Side-chain requirements for a nanobody against a MoaD family protein

The site on this MoaD family protein from Eubacteriales poses a problem of mixed chemistry. Its hydrophobic residues lie among acids and bases, so a binder must cover nonpolar surface without stranding the neighbouring charges. All structures and binding outcomes described here are computational predictions, not measurements.

The target sequence is: MIEIRLKTILGIVNLVGGLKEQKVYIEQDARVFDLLEILVLKYGHEFKQKIFDDSMEINRGIAMFINGRNIYALDGLKTKLCLGDEFLIFPPVGGG

The starting nanobody is: QVQLQESGGGLVQAGGSLRLSCAASGRQFDSSATGWFRQAPGKEREFVAAVRGRSGLTYNADSVKGRFTISRDNAKNTVSLQMNSLKPEDTAVYYCAALGFNIGREKFNFYWGQGTQVTVSS

Here is the predicted structure of the unmutated complex.
Amino acid sequence: MIEIRLKTILGIVNLVGGLKEQKVYIEQDARVFDLLEILVLKYGHEFKQKIFDDSMEINRGIAMFINGRNIYALDGLKTKLCLGDEFLIFPPVGGG
Amino acid sequence: QVQLQESGGGLVQAGGSLRLSCAASGRQFDSSATGWFRQAPGKEREFVAAVRGRSGLTYNADSVKGRFTISRDNAKNTVSLQMNSLKPEDTAVYYCAALGFNIGREKFNFYWGQGTQVTVSS
Repeated sequence: MIEIRLKTILGIVNLVGGLKEQKVYIEQDARVFDLLEILVLKYGHEFKQKIFDDSMEINRGIAMFINGRNIYALDGLKTKLCLGDEFLIFPPVGGG
Repeated sequence: QVQLQESGGGLVQAGGSLRLSCAASGRQFDSSATGWFRQAPGKEREFVAAVRGRSGLTYNADSVKGRFTISRDNAKNTVSLQMNSLKPEDTAVYYCAALGFNIGREKFNFYWGQGTQVTVSS
């Protein structure tokens, strides 16, 4: 079991119980998709609809970072998580 | 297509126990998570418990810790929720849900069951 620090900001904070930072425990060798699975099960429909579109693909403008690095610079949803990693979910923002 | 079928709901006296079962038909996803939610009248659907298919790691809502135990039987492709020390506040429709990521297709799939009524009388 590994401990991940989940960080959220803006409109996502309310969807995860109002916590800007929380600890999430998950199995060793978990990847980003494993973490998202648990978060959807914990926080339900409103969280799911913020993160995913109707086809269960990540909504445009949602960004996810591990230790400050965008997951698209890594293996995307298949990026492996390590003990103590900081995982940030960033909602869509205006401008380019 | 995965289909989920709940069973085991019913009427029980406070302090009693029930065991809910969720049977999944179809292929399992490599990284499946299965959980239980409940919805009381006039309230939002809330998380109860979840289990990770490969690791067996479990999660419980604070309101049910120590009273409810989620378990998975991989041979039978079922997930169960043992509910002990039931209270009238546990009265709700209980829904099974499954979420998995298909690594080859890189796509999530999410499924709900039909729900089973649990009523706890005082």

Numbering is sequential along each chain and follows no antibody scheme. Initially, the nanobody's CDR2 meets the region around target E27, its framework rests on target L41, and CDR3 covers the helical surface around target F33 and E37. Each step makes substitutions in the incumbent, the best design so far, and is judged against it.

1. The conclusion on F101Y + R105T + F110E is improved predicted binding, and this variant becomes the incumbent. In CDR3, Y101 retains the packing on target F33 and L77 and the backbone hydrogen bond to target E37, while position 105 makes no steady contact. E110 gives up target M56 but adds a salt bridge to target K48. Charge pairing is a plausible source of the gain, although no substitution is isolated.

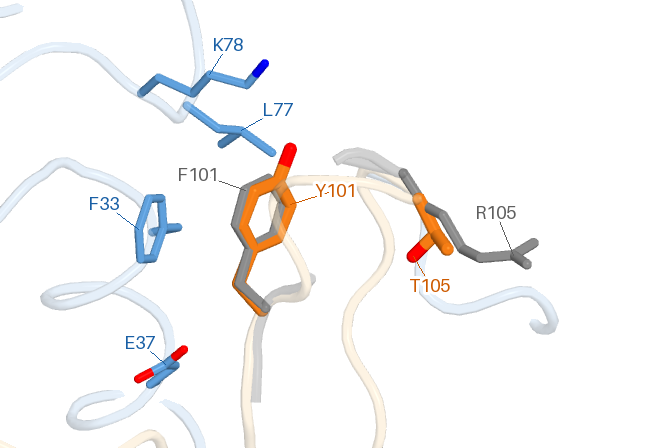
F101Y + R105T near target F33, E37, L77 and K78, with old side chains gray, new ones orange and target residues blue. Throughout, dashed lines are the polar contacts of just the one model drawn; a bond that most other predictions lack is treated as absent in the text.

2. Assessed by prediction, S32H + T34M + I103E is detrimental. The CDR1 positions hardly engage the target before or after. E103 exchanges packing on target F33 for a salt bridge to target R31. The lost packing may matter, but so may effects of the CDR1 substitutions within the nanobody.

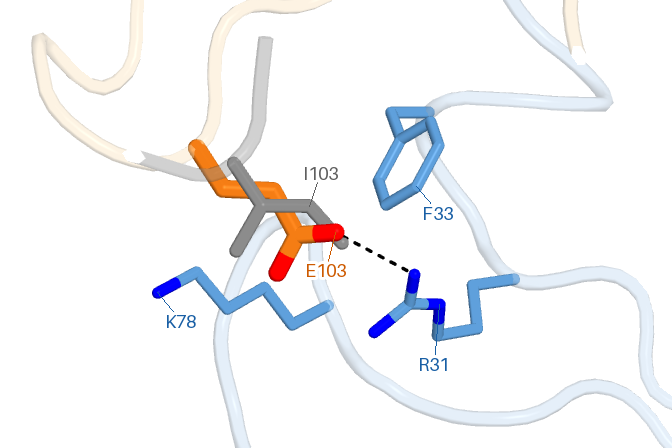
I103E with target R31, F33 and K78.

3. It would seem that S55K + Y101L + I103V leaves predicted affinity far lower. K55 in CDR2 loses target E27 despite their opposite charges. L101 keeps target F33 but shifts from target L77 toward E37 and F52, and V103 still touches target F33. Binder E106 loses its salt bridge to target K78 and binder L99 loses packing, suggesting a wider disturbance of CDR3.

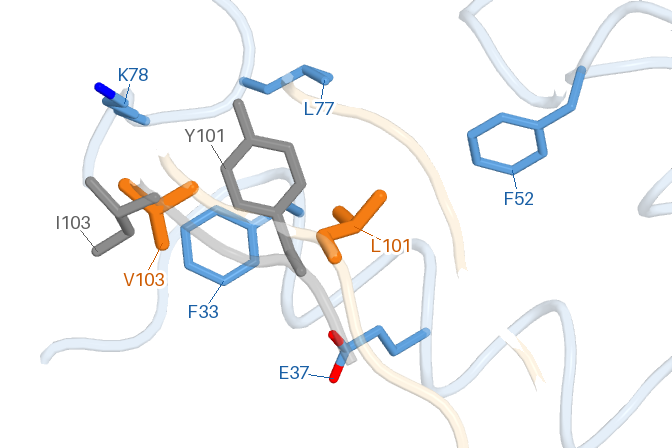
Y101L + I103V with target F33, E37, F52, L77 and K78.

4. For R52N + L99F + G100F, the prediction is poorer binding. F99 extends the leucine's reach to target K48, F52 and M56, while F100 only grazes target E37. In CDR2, however, N52 replaces salt bridges to target E27, D34 and E37 with a hydrogen bond to E27, a loss that may outweigh the new packing.

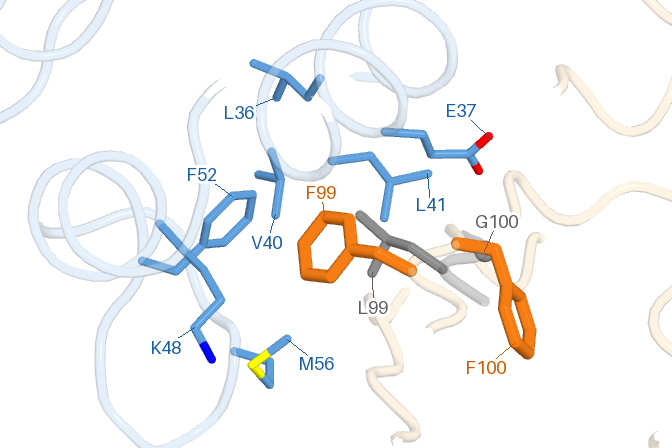
L99F + G100F with target E37, V40, L41, K48, F52 and M56.

5. The computed verdict on L99F + G100F + N109Y is beneficial, and the variant is carried forward. F99 again spans target E37, V40, L41, K48, F52 and M56, now with binder R52 retained. Since F100 and Y109 scarcely reach the target, the larger hydrophobic footprint of F99 is the likeliest explanation. The contrast with step 4 points to a cost of R52N, a benefit of N109Y, or both.

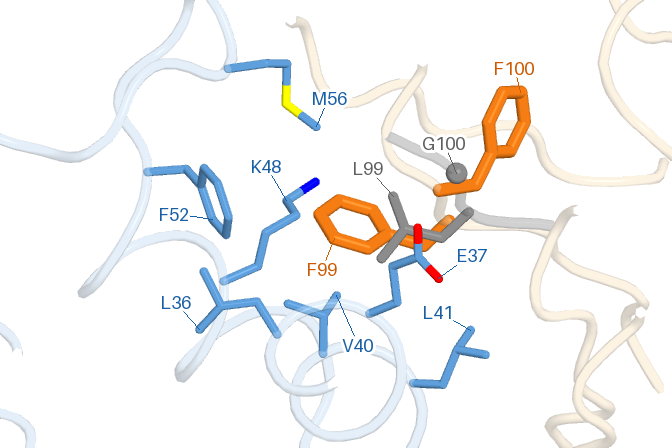
L99F + G100F beside target L36, V40, L41, F52 and M56.

6. R52G + Y59G + F99Y appears to leave predicted affinity far lower. No reliable pose emerges, so the new contacts are unknown. The glycines remove both the arginine's salt bridges and the tyrosine that packs on target Y25 and I38 and hydrogen-bonds to the Y25 backbone, plausibly depriving CDR2 of its support.

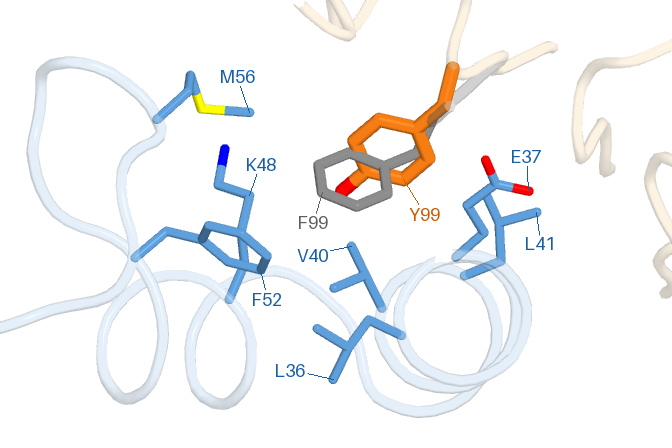
F99Y, laid onto the earlier design's pose, with target V40, L41, K48, F52 and M56.

7. The outcome for R52H + L57E is much poorer predicted binding. H52 keeps packing on target D34 and I38, but offers hydrogen bonds in place of salt bridges. E57 retains target M1 while losing I26 and E27. An acid probably suits this partly nonpolar, partly acidic edge poorly.

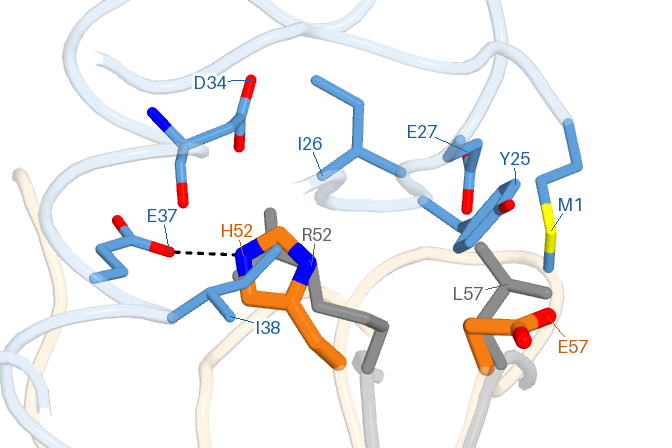
R52H + L57E with target M1, I26, E27, D34, E37 and I38.

8. On evaluation, R52F + Y101I + Y109F is predicted to be strongly detrimental. The model finds no dependable pose. Phenylalanine cannot pair with the target acids around binder position 52, and isoleucine removes the ring that lies on target F33 and L77. Either could contribute.

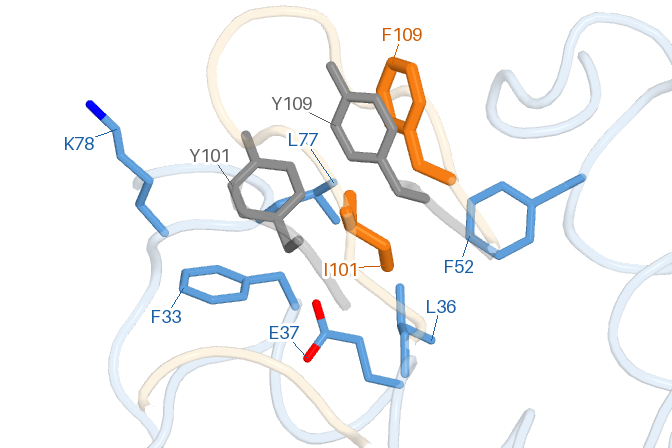
Y101I + Y109F with target F33, E37, L77 and K78.

9. It would seem that S55R + L57V + E110Y lowers predicted affinity greatly. R55 only brushes target E27 and Q28, and V57 loses target I26. Y110 packs on target V40 and K48 but cannot form the salt bridge, which suggests that packing is a poor substitute for charge here.

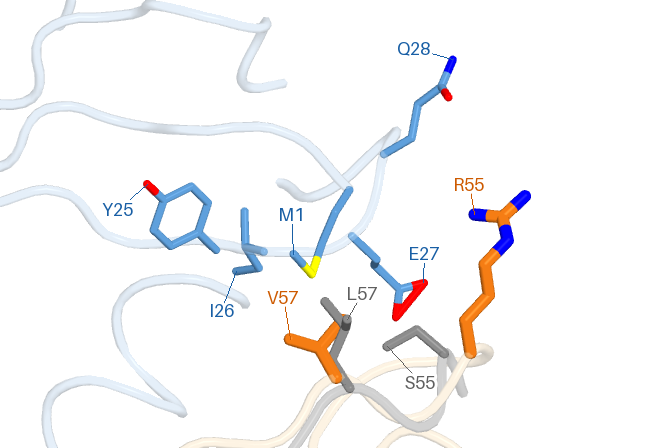
S55R + L57V with target M1, I26, E27 and Q28.

10. The conclusion on R52L + Y59L + F108Y is much poorer predicted binding. L52 retains only target I38, and L59 loses both packing and hydrogen bonding with target Y25. Y108 in CDR3 gains a hydrogen bond to the backbone of target F33 but leaves target L77. The loss of polar contacts in CDR2 seems the larger problem.

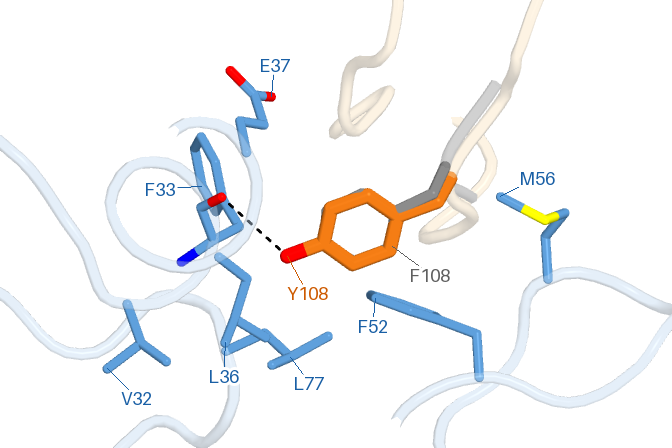
F108Y with target F33, L36, F52, M56 and L77.

11. The S55T + F99Y + E110D variant is judged strongly detrimental to predicted binding. T55 still packs on target E27, and the shorter D110 keeps the salt bridge to target K48 without the packing. Y99 loses target E37, F52 and M56, perhaps because its hydroxyl fits the hydrophobic patch badly.

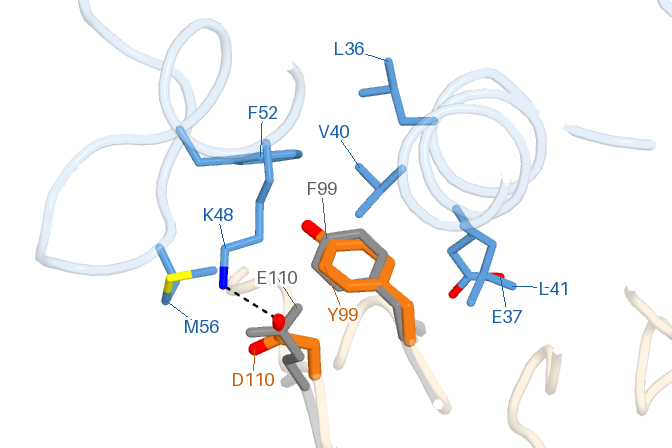
F99Y + E110D with target V40, L41, K48, F52 and M56.

12. R52S + I103E appears to raise predicted affinity, and gives the new incumbent. S52 hydrogen-bonds to target E27, while binder R54 now packs on target D34 and pairs with its charge, despite lying near target R31. E103 forms a salt bridge to R31 and, unlike in step 2, keeps target F33. Arginine at 52 is therefore dispensable in this setting, possibly because R54 assumes part of its role.

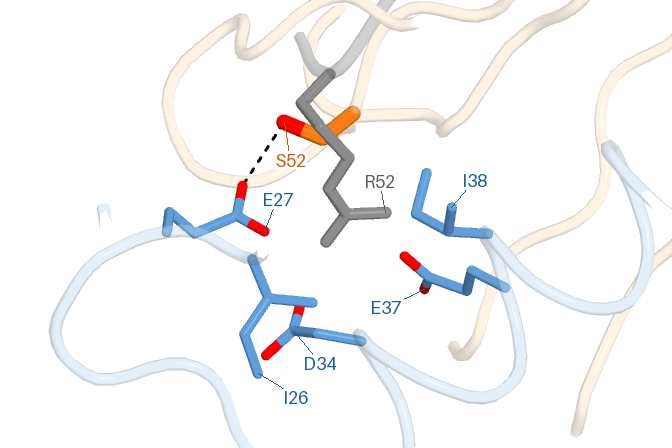
R52S with target E27, D34, E37 and I38.

13. For G35S + F99I, the prediction is much poorer binding. S35 in CDR1 makes fuller contact with target L41, but I99 no longer reaches target K48, F52 or M56. The smaller footprint plausibly reverses the advantage of the phenyl ring.

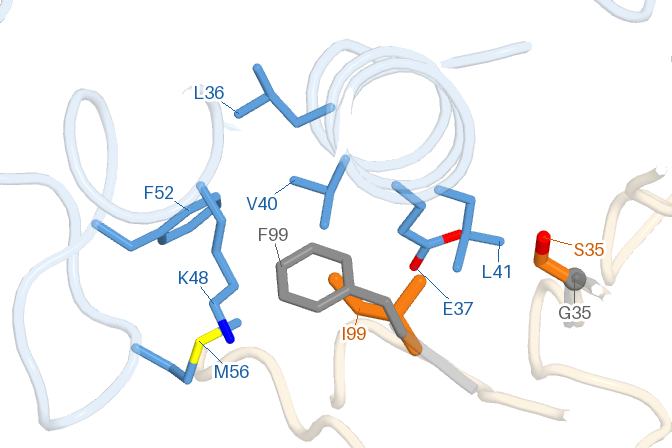
G35S + F99I with target V40, L41, K48, F52 and M56.

14. The computed verdict on Q28S + S55A + L57V is essentially inconsequential, and the incumbent stands. Binder position 28 stays off the interface. A55 preserves the packing and backbone hydrogen bond with target E27, so the serine hydroxyl seems unnecessary. V57 keeps target M1 and trades I26 for E27. This tolerance makes L57V a less likely cause of the decline in step 9.

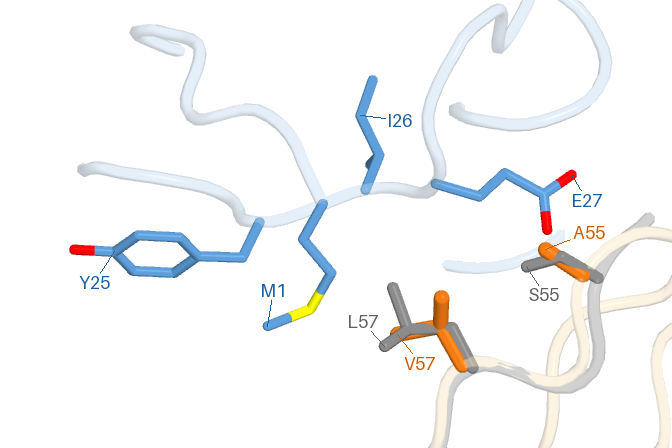
S55A + L57V with target M1, Y25, I26 and E27.

15. It would seem that G35L + F100K + Y101A leaves predicted affinity far lower. No credible pose is obtained. Leucine may crowd the space beside target L41, and alanine removes the ring against target F33 and L77. The effect of K100, at a position with little previous contact, cannot be separated.

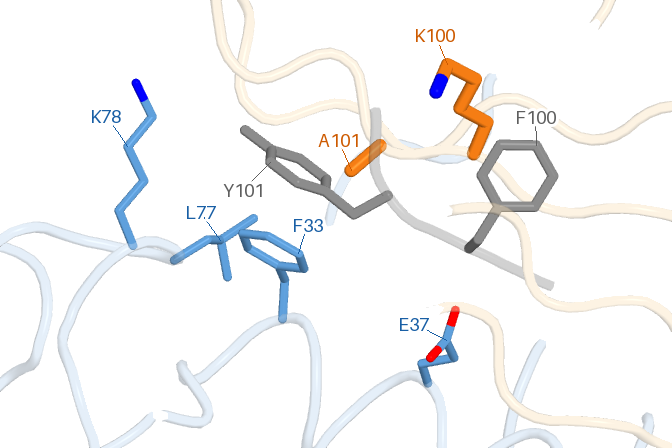
F100K + Y101A with target F33, E37, L77 and K78.

16. The outcome for F99I + F108W is much poorer predicted binding. W108 adds target E37 and L77 to the phenylalanine's contacts, yet I99 again falls short of target K48, F52 and M56. Extra bulk at 108 apparently does not compensate, though tryptophan is not tested alone.

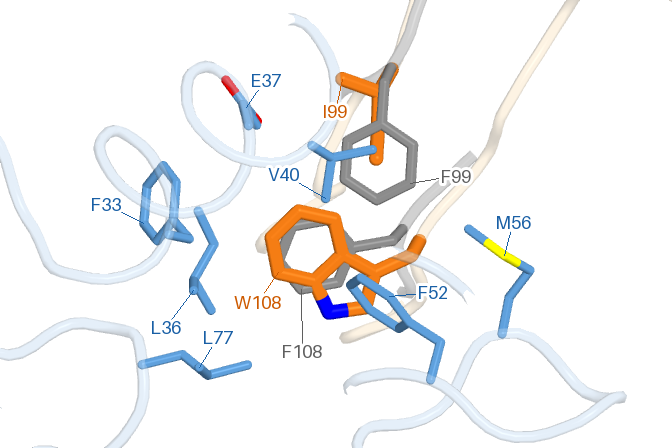
F99I + F108W with target F33, L36, E37, F52, M56 and L77.

17. Assessed by prediction, A50P + E110A is strongly detrimental. P50 in CDR2 still packs on target L41, but framework F37 loses that contact, perhaps because proline distorts the strand. A110 forfeits both packing and charge pairing with target K48.

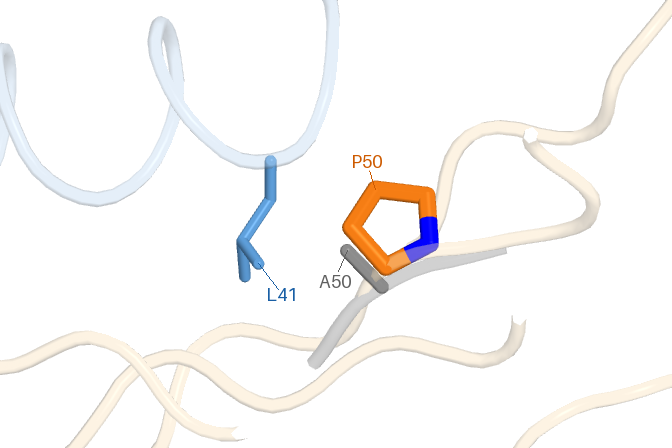
A50P with target L41.

18. R54H + K107Y appears to leave predicted affinity far lower. H54 loses the salt bridge to target D34 and only skims E27 and D34. Binder position 107 is marginal to the interface with either side chain, so the lost arginine is the more probable cause.

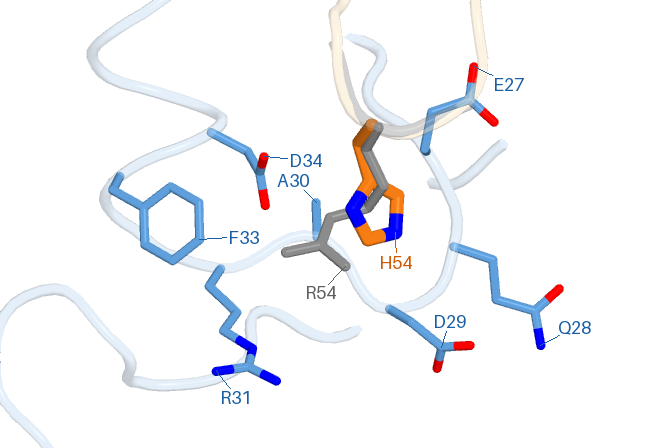
R54H with target E27, R31 and D34.

The best design overall is that of step 12, which accumulates the substitutions of steps 1, 5 and 12 and is predicted to bind far better than the start, with a confidently modelled interface.

Its sequence is: QVQLQESGGGLVQAGGSLRLSCAASGRQFDSSATGWFRQAPGKEREFVAAVSGRSGLTYNADSVKGRFTISRDNAKNTVSLQMNSLKPEDTAVYYCAAFFYNEGTEKFYEYWGQGTQVTVSS

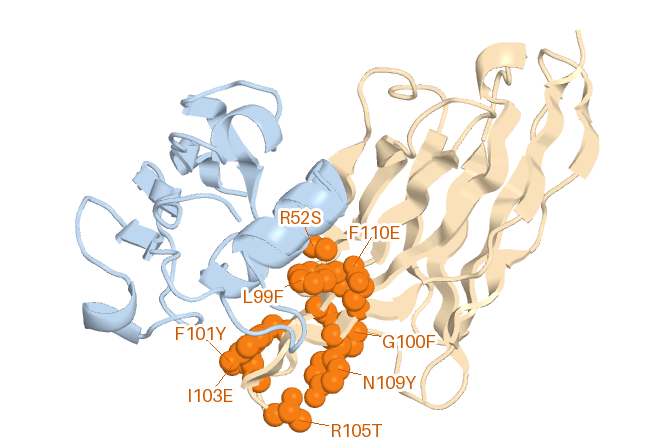
The final complex, with the target pale blue, the binder pale orange and side chains that differ from the start as orange spheres.

The predictions favor an aromatic CDR3 centre bordered by matched charges, although every inference rests on combined substitutions. Binder F99 covers target V40, L41, F52 and M56, while Y101 and F108 meet target F33 and framework F37 and F47 rest on target L41. Around them, binder E103, E106 and E110 pair with target R31, K78 and K48, respectively. In CDR2, the favored arrangement has serine at 52, arginine at 54 facing target D34, serine or alanine at 55, leucine or valine at 57, and tyrosine at 59 against target Y25. The predictions discourage isoleucine or tyrosine at 99, aliphatic residues at 101, hydrophobic residues at 52, long basic side chains at 55, an acid at 57, and loss of the charge at 54 or 110.